Designing a minibinder against a DUF397 protein

The target is a DUF397 domain-containing protein from Nocardiopsaceae.

Target sequence: MAAGGPLPHRDRPWTKSSFSTTGEGCVQVRATGNGHVIVGDTKNPNGPVLTVTNTDWTTFLDQVATGTSDYSGRLIPVFQPDGGFILRDTATQATLVFTRAEWDAFHAGVVHGELRPLAAL

Starting binder sequence: QPTLAEAMRSPRDIFEALDADDLDELAPAIDNQINQSVDNAGRLNPGKYSRRQLERARRDLKRAFRRIRRAKRAAAQ

Predicted complex (target, then binder):
């Protein structure tokens, strides 16, 4: 990529956990050019998205990797009796809804170091 | 429980964080996010906001989105 210009969308693709299986939805993320990530749901391509700073995203992923039951900060998961979760952006009250399988794949990816913001280019 | 005012404070910062290409690509998703945010504020706070207050918040957020999207598109040309 040429130095000095904003990075185009094509250099910042949507990514998802490598543990996601074919035919299911999953958490997807995309970096912005302004120190934020966009979080979406592949099964709802025009559904709501969550937009948070790299720091807020990293804080959430650290909590996921640690396995805490006491989430705090910008993004809060609310786990459901069926094992799924509702991911809530506490600043906007926007939510994404995921199944247990989608959580398991996301969690596995995060534990293996996936989905983190890329270093600055 | 977040207030309606809290729900309105964050969207401008979010729209400003996205470039023109992101805003154009995600316009339907952001429109749906605004709807969901306002609906959730009403649902989580029953009896707290009138229908008119919720509709005003929805309209104001969508106007802010359109204004910021337009400004960023113009700056990108």
């Amino acid at each position: 990529m040429a130095a000095g210009g904003p990075l185009p969308h094509r250099d910042r693709p949507w990514t998802k956990s490598s543990f996601s299986t074919t035919g299911e939805g999953c958490v997807q993320v995309r970096a912005t050019g302004n120190g934020h990530v966009i979080v979406g749901d592949t099964k709802n391509p025009n559904g709501p998205v969550l937009t948070v700073t790299n720091t807020d995203w990293t804080t959430f992923l650290d909590q996921v990797a640690t396995g805490t039951s006491d989430y705090s900060g910008r993004l809060i998961p609310v786990f459901q009796p069926d094992g799924g979760f509702i991911l809530r952006d506490t600043a906007t009250q926007a939510t994404l809804v995921f199944t247990r399988a989608e959580w398991d794949a996301f969690h596995a990816g995060v534990v293996h170091g996936e989905l983190r913001p890329l270093a600055a280019l | 429980q977040p207030t309606l005012a809290e729900a309105m404070r964050s969207p401008r910062d979010i729209f400003e964080a996205l470039d023109a290409d992101d805003l154009d690509e995600l316009a339907p998703a952001i429109d749906n996010q605004i709807n969901q945010s306002v609906d959730n504020a009403g649902r989580l706070n029953p009896g707290k906001y009138s229908r008119r207050q919720l509709e005003r918040a929805r309209r104001d957020l969508k106007r802010a989105f359109r204004r910021i999207r337009r400004a960023k598109r113009a700056a990108a040309q």

All structures and outcomes here are computed rather than measured, with each sequence change judged from a model's prediction of the interface.

The first trial is S37V+N40H. In the binder's second helix, Ser37 and Asn40 hydrogen-bond to the backbone of target Thr92 and Gln93, respectively. Predicted affinity decreases sharply, and the variant cannot be placed reliably. Valine has no hydroxyl and histidine is bulkier than asparagine, so either could disrupt these bonds.

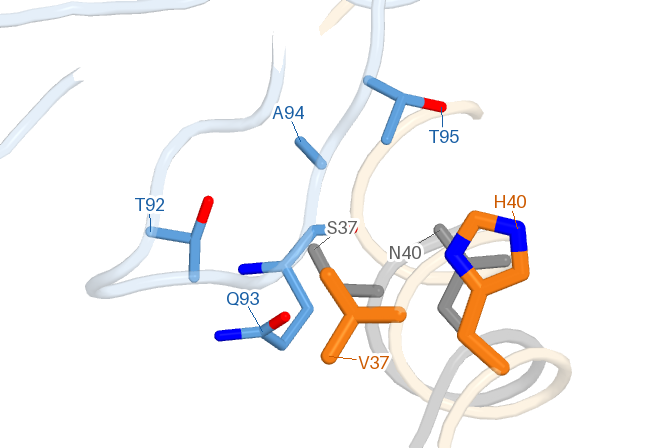
S37V+N40H laid onto the earlier pose beside target Thr92 to Thr95, with old side chains gray, new ones orange and target residues blue. Only one of the repeated predictions is pictured each time, with dashes for its possible hydrogen bonds; some don't hold up in repeat predictions, and the text doesn't count them.

The second trial, again on the starting design, is A17S+Q33R. Binder Ala17 rests against target His36 and makes a backbone hydrogen bond to Asn34, while binder Gln33 lies against target Pro48 and Ala94. Computed binding goes far down, with no dependable pose. A long, charged arginine may fit poorly between those small nonpolar residues, though the serine could also contribute.

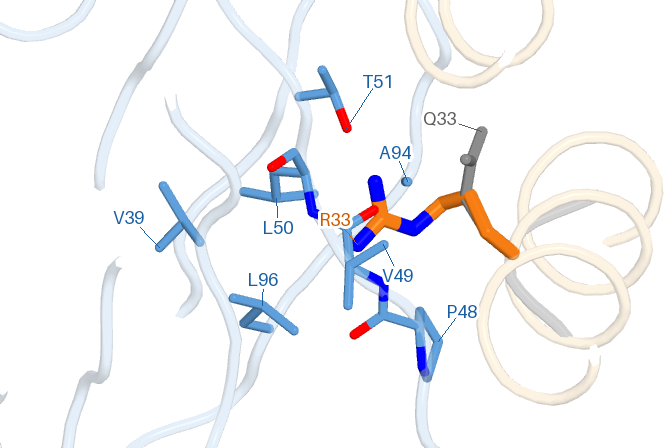
Q33R laid onto the earlier pose near target Pro48, Val49 and Ala94.

Next comes A17M+I30Q, which replaces the same alanine and a second-helix isoleucine with no steady target contact. The pair is strongly disfavored by the calculation. Met17 keeps the alanine's contacts, and Gln30 only grazes target Val49 and Thr51. These contacts do not explain the loss, although Ile30 might support the binder's own fold.

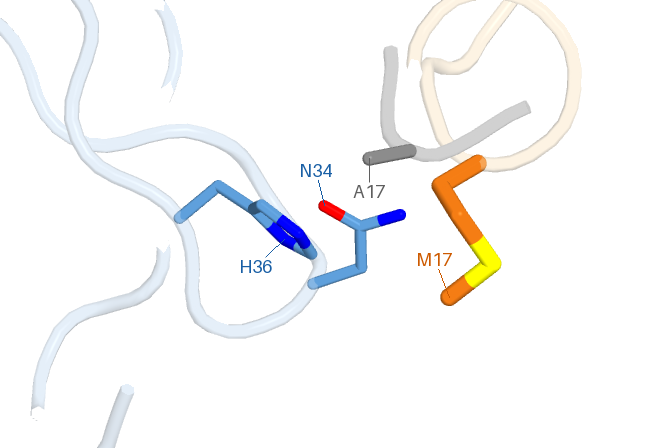
A17M beside target Asn34 and His36.

In L26K+L44H, binder Leu26 starts against Ile38 on a target strand, and Leu44 just brushes target Gln93. The change is expected to hurt badly. Lys26 trades Ile38 for target Trp14 and Val49 and a hydrogen bond to the Pro45 backbone, while His44 stays marginal. Bringing a charge into a hydrophobic contact is the likelier cost.

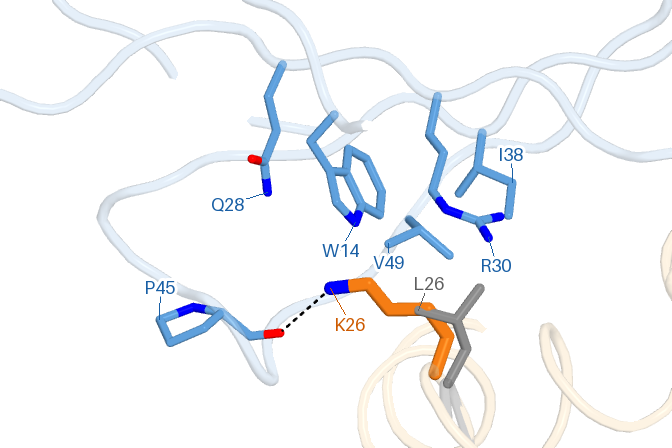
L26K among target Trp14, Ile38, Pro45 and Val49.

The fifth trial is A7M+A29S. Ala7, in the binder's first helix, hardly reaches target Ala91 and Thr92, and Ala29, in the second, sits on target Val49. Predicted affinity increases, making this the best design so far. Met7 extends to target Gln93, and Ser29 keeps Val49 while hydrogen-bonding to the Gly47 backbone. Added reach and a small hydroxyl facing a loop could both be useful.

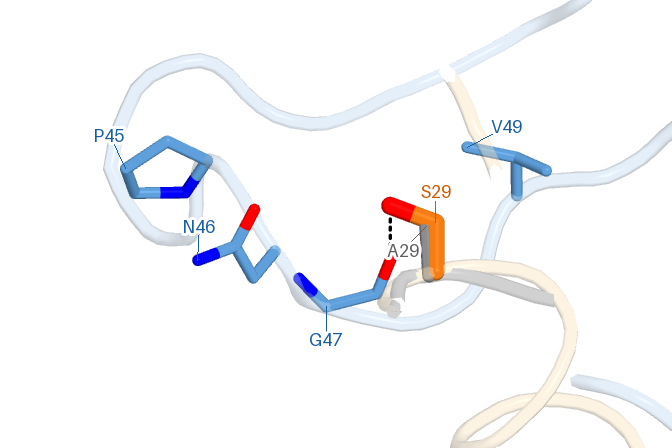
A29S beside target Pro45, Asn46, Gly47 and Val49.

With both substitutions carried forward, E25Y+L26A alters binder Glu25, which forms a salt bridge with target Arg30, and Leu26, the partner of target Ile38. Computed binding goes down. Tyr25 lies against Arg30 and Trp14 and hydrogen-bonds to the latter, but Ala26 scarcely reaches Ile38. Binder Leu18 and Asp22 gain contacts, while Ala17 leaves target His36 and Asp19 loses its salt bridge to target Arg12. Poorer cover of Ile38 is one plausible cause.

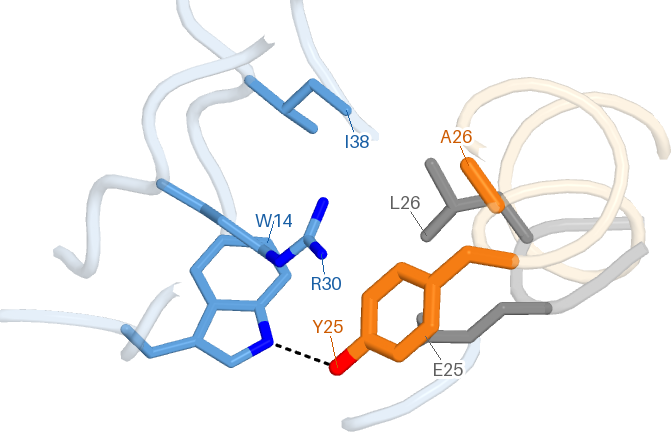
E25Y+L26A with target Trp14, Arg30 and Ile38.

The seventh trial, Q33L+N40D, replaces the binder glutamine on target Pro48 and Ala94 and the asparagine bonded to the Gln93 backbone. The calculation disfavors it heavily. The binder shifts, neither new residue holds a steady contact, and binder Pro2 comes off Gln93. Both substitutions remove an amide, and aspartate cannot donate a hydrogen bond to a backbone carbonyl, which may matter here.

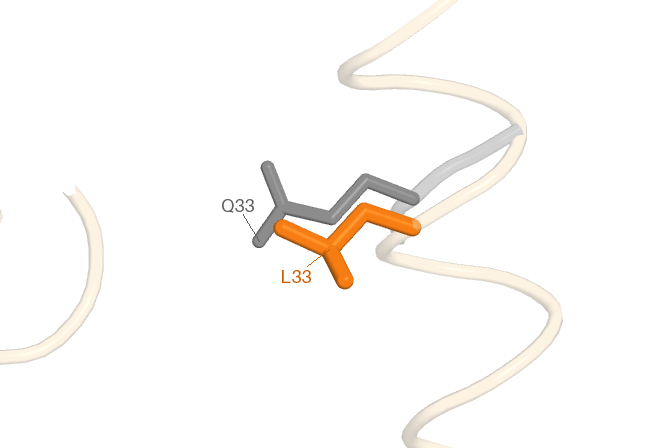
Q33L with the old binder laid onto the new pose, where no target residue is close enough to draw.

L26Y+N40R puts larger side chains at the binder's contacts with target Ile38 and Gln93. Predicted affinity decreases steeply, and the model finds no convincing arrangement. Crowding at either site is possible, but there is no reliable structure to confirm it.

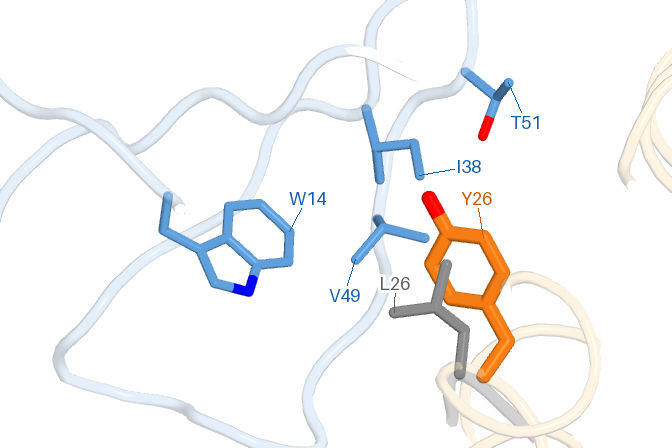
L26Y laid onto the earlier pose near target Trp14, Ile38, Val49 and Thr51.

The ninth trial is S29N+S37H. These binder serines hydrogen-bond to the backbone of target Gly47 and Thr92, and Ser29 also touches Val49. The pair is expected to hurt greatly, and the pose is again uncertain. Both replacements can form hydrogen bonds, so size is the more likely problem so close to the target's main chain.

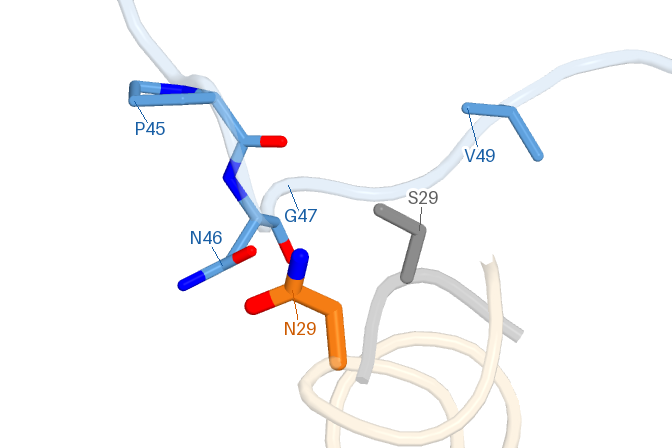
S29N laid onto the earlier pose beside target Pro45 to Gly47 and Val49.

P11L+I14T changes the binder's first helix, where Pro11 meets target Thr92 and Ile14 meets Thr51. Computed binding goes up, and this becomes the best design so far. Both new residues keep those partners, while binder Met7 gains target Thr92 and Gln33 bonds to the Val49 backbone. Leucine may steady the helix, or threonine may better suit its partly polar neighbor, but the trial cannot separate them.

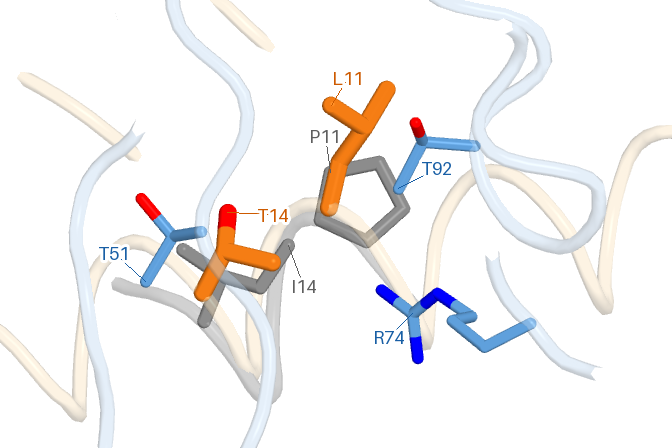
P11L+I14T with target Thr51, Arg74 and Thr92.

On that new background comes R12I+Q36N. Binder Arg12 has no lasting target contact, whereas Gln36 lies against target Pro48, Ala94 and Thr95 and hydrogen-bonds to the backbone and side chain of Thr95. Predicted affinity is about the same, so the pair is not kept. Ile12 stays clear of the target, and Asn36 retains Pro48 and the Thr95 bonds. Binder Gln33 loses Ala94, but new hydrogen bonds from Ser37 and Asn40 may offset the reduced packing.

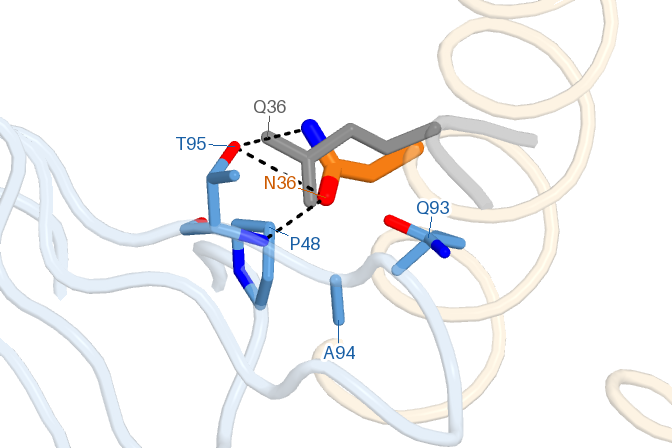
Q36N beside target Pro48, Ala94 and Thr95.

The twelfth trial is Q1A+S37F. The binder's terminal Gln1 only skims target Gln93, and Ser37 bonds to the Thr92 backbone. This variant is disfavored by the calculation. Ala1 makes no steady contact, Phe37 hardly meets Thr92, and binder Pro2, Met7 and Ser29 each lose a contact. The ring probably costs the hydrogen bond and loosens the surrounding fit.

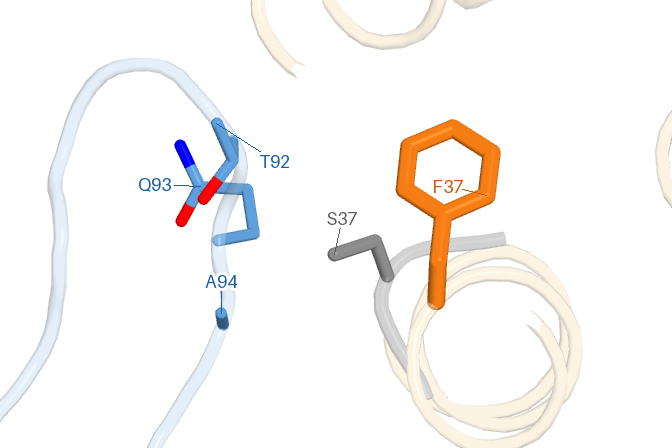
S37F beside target Thr92, Gln93 and Ala94.

In L11M+D19R, binder Leu11 begins on target Thr92, and Asp19, in the loop between the first two helices, pairs with target Arg12. Computed binding is essentially unchanged, and neither substitution is adopted. Met11 still touches Thr92, Arg19 only brushes target Pro8 and Thr32, and binder Gln33 loses its bond to Val49. Tolerance of a charge reversal suggests that this salt bridge contributes little.

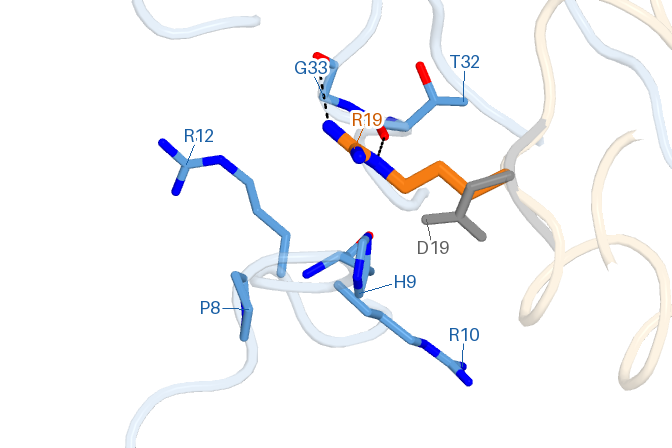
D19R near target Pro8, Arg12 and Thr32.

The fourteenth trial, L18Y+N40L, replaces a binder loop leucine resting on target Ile38 and the asparagine bonded to the Gln93 backbone. It is expected to hurt. Tyr18 keeps Ile38 and adds packing and a hydrogen bond with target Thr51, while Leu40 touches Gln93 without bonding to it. The lost backbone bond may outweigh those gains, or the tyrosine may carry its own cost.

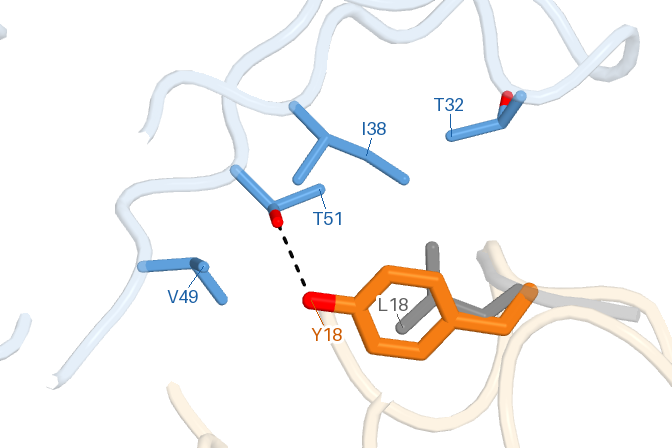
L18Y among target Thr32, Ile38, Val49 and Thr51.

Next is E16F+Q33H. Binder Glu16 lies at the fringe of target Asn34, and Gln33 contacts target Pro48 and Ala94 and bonds to the Val49 backbone. The calculation shows no clear preference, so the best design so far stands. Phe16 has no steady partner. His33 preserves the glutamine's contacts, adds target Leu50 and bonds to Thr92, but binder Met7 and Gln36 lose packing. Histidine seems a workable substitute, perhaps because it too is polar and largely uncharged.

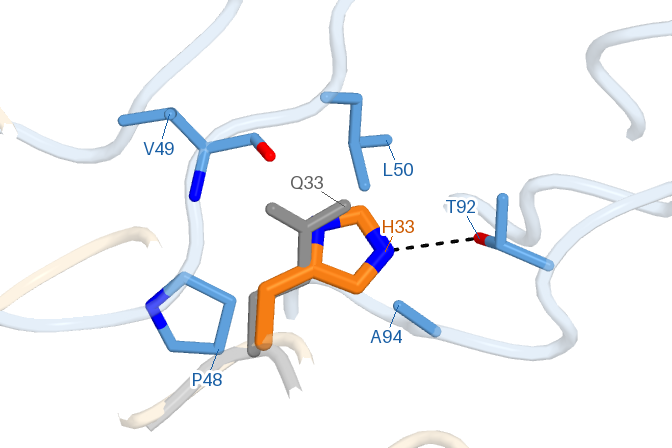
Q33H among target Pro48, Val49, Leu50, Thr92 and Ala94.

L11V+E25Y changes the binder leucine on target Thr92 and the glutamate paired with target Arg30. Predicted affinity holds roughly steady, and the pair is not retained. Val11 keeps Thr92, and Tyr25 swaps the salt bridge for packing on target Pro8 and Trp14 and a hydrogen bond to Trp14. Binder Met7 loses Gln93, and Gln33 its Val49 bond. Since tyrosine is tolerated here, L26A becomes the likelier cause of the sixth trial's decline, although the backgrounds differ.

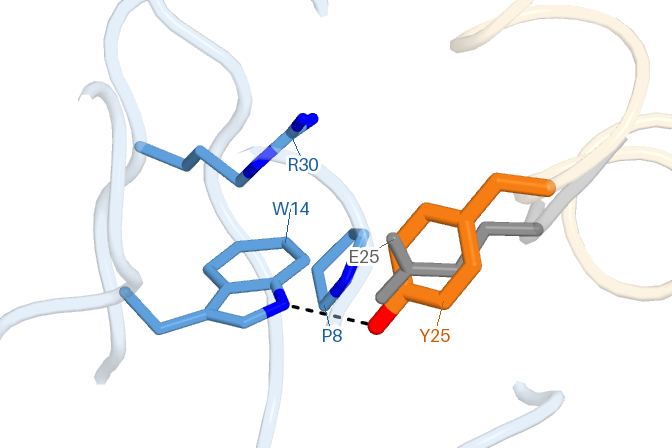
E25Y with target Pro8, Trp14 and Arg30.

The best design overall comes from the tenth trial and carries A7M+P11L+I14T+A29S. Its predicted affinity is far above that of the start, and its interface is modelled with confidence.

Final binder sequence: QPTLAEMMRSLRDTFEALDADDLDELAPSIDNQINQSVDNAGRLNPGKYSRRQLERARRDLKRAFRRIRRAKRAAAQ

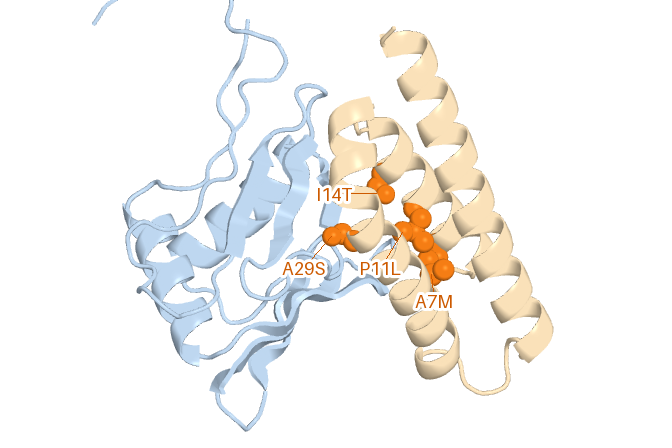
The final complex, with the target pale blue, the binder pale orange and side chains that differ from the start as orange spheres.

For this target, the predictions favor a binder helix that offers small or moderate polar side chains to exposed backbone. Binder Ser29 and Asn32 serve the target's Pro45 to Gly47 loop, Gln33 serves Val49, and Gln36, Ser37 and Asn40 serve Thr92 to Thr95. Histidine at 33 and asparagine at 36 appear acceptable. The favored nonpolar contacts are binder Leu18 and Leu26 on target Ile38, Ala17 on His36, and Met7 and Leu11 near Thr92, with methionine or valine also tolerated at 11. Binder Thr14 sits on target Thr51. Acidic binder residues face target Arg10, Arg12 and Arg30, though the salt bridges from positions 19 and 25 each seem replaceable.

The predictions argue against enlarging Ser29 or Ser37, placing arginine or leucine at 33, and replacing Ala17, Leu26 or Asn40. Because every substitution was tested with a partner, these preferences are inferred from pairs, and the repeated declines at binder positions 26, 37 and 40 give the firmest guidance.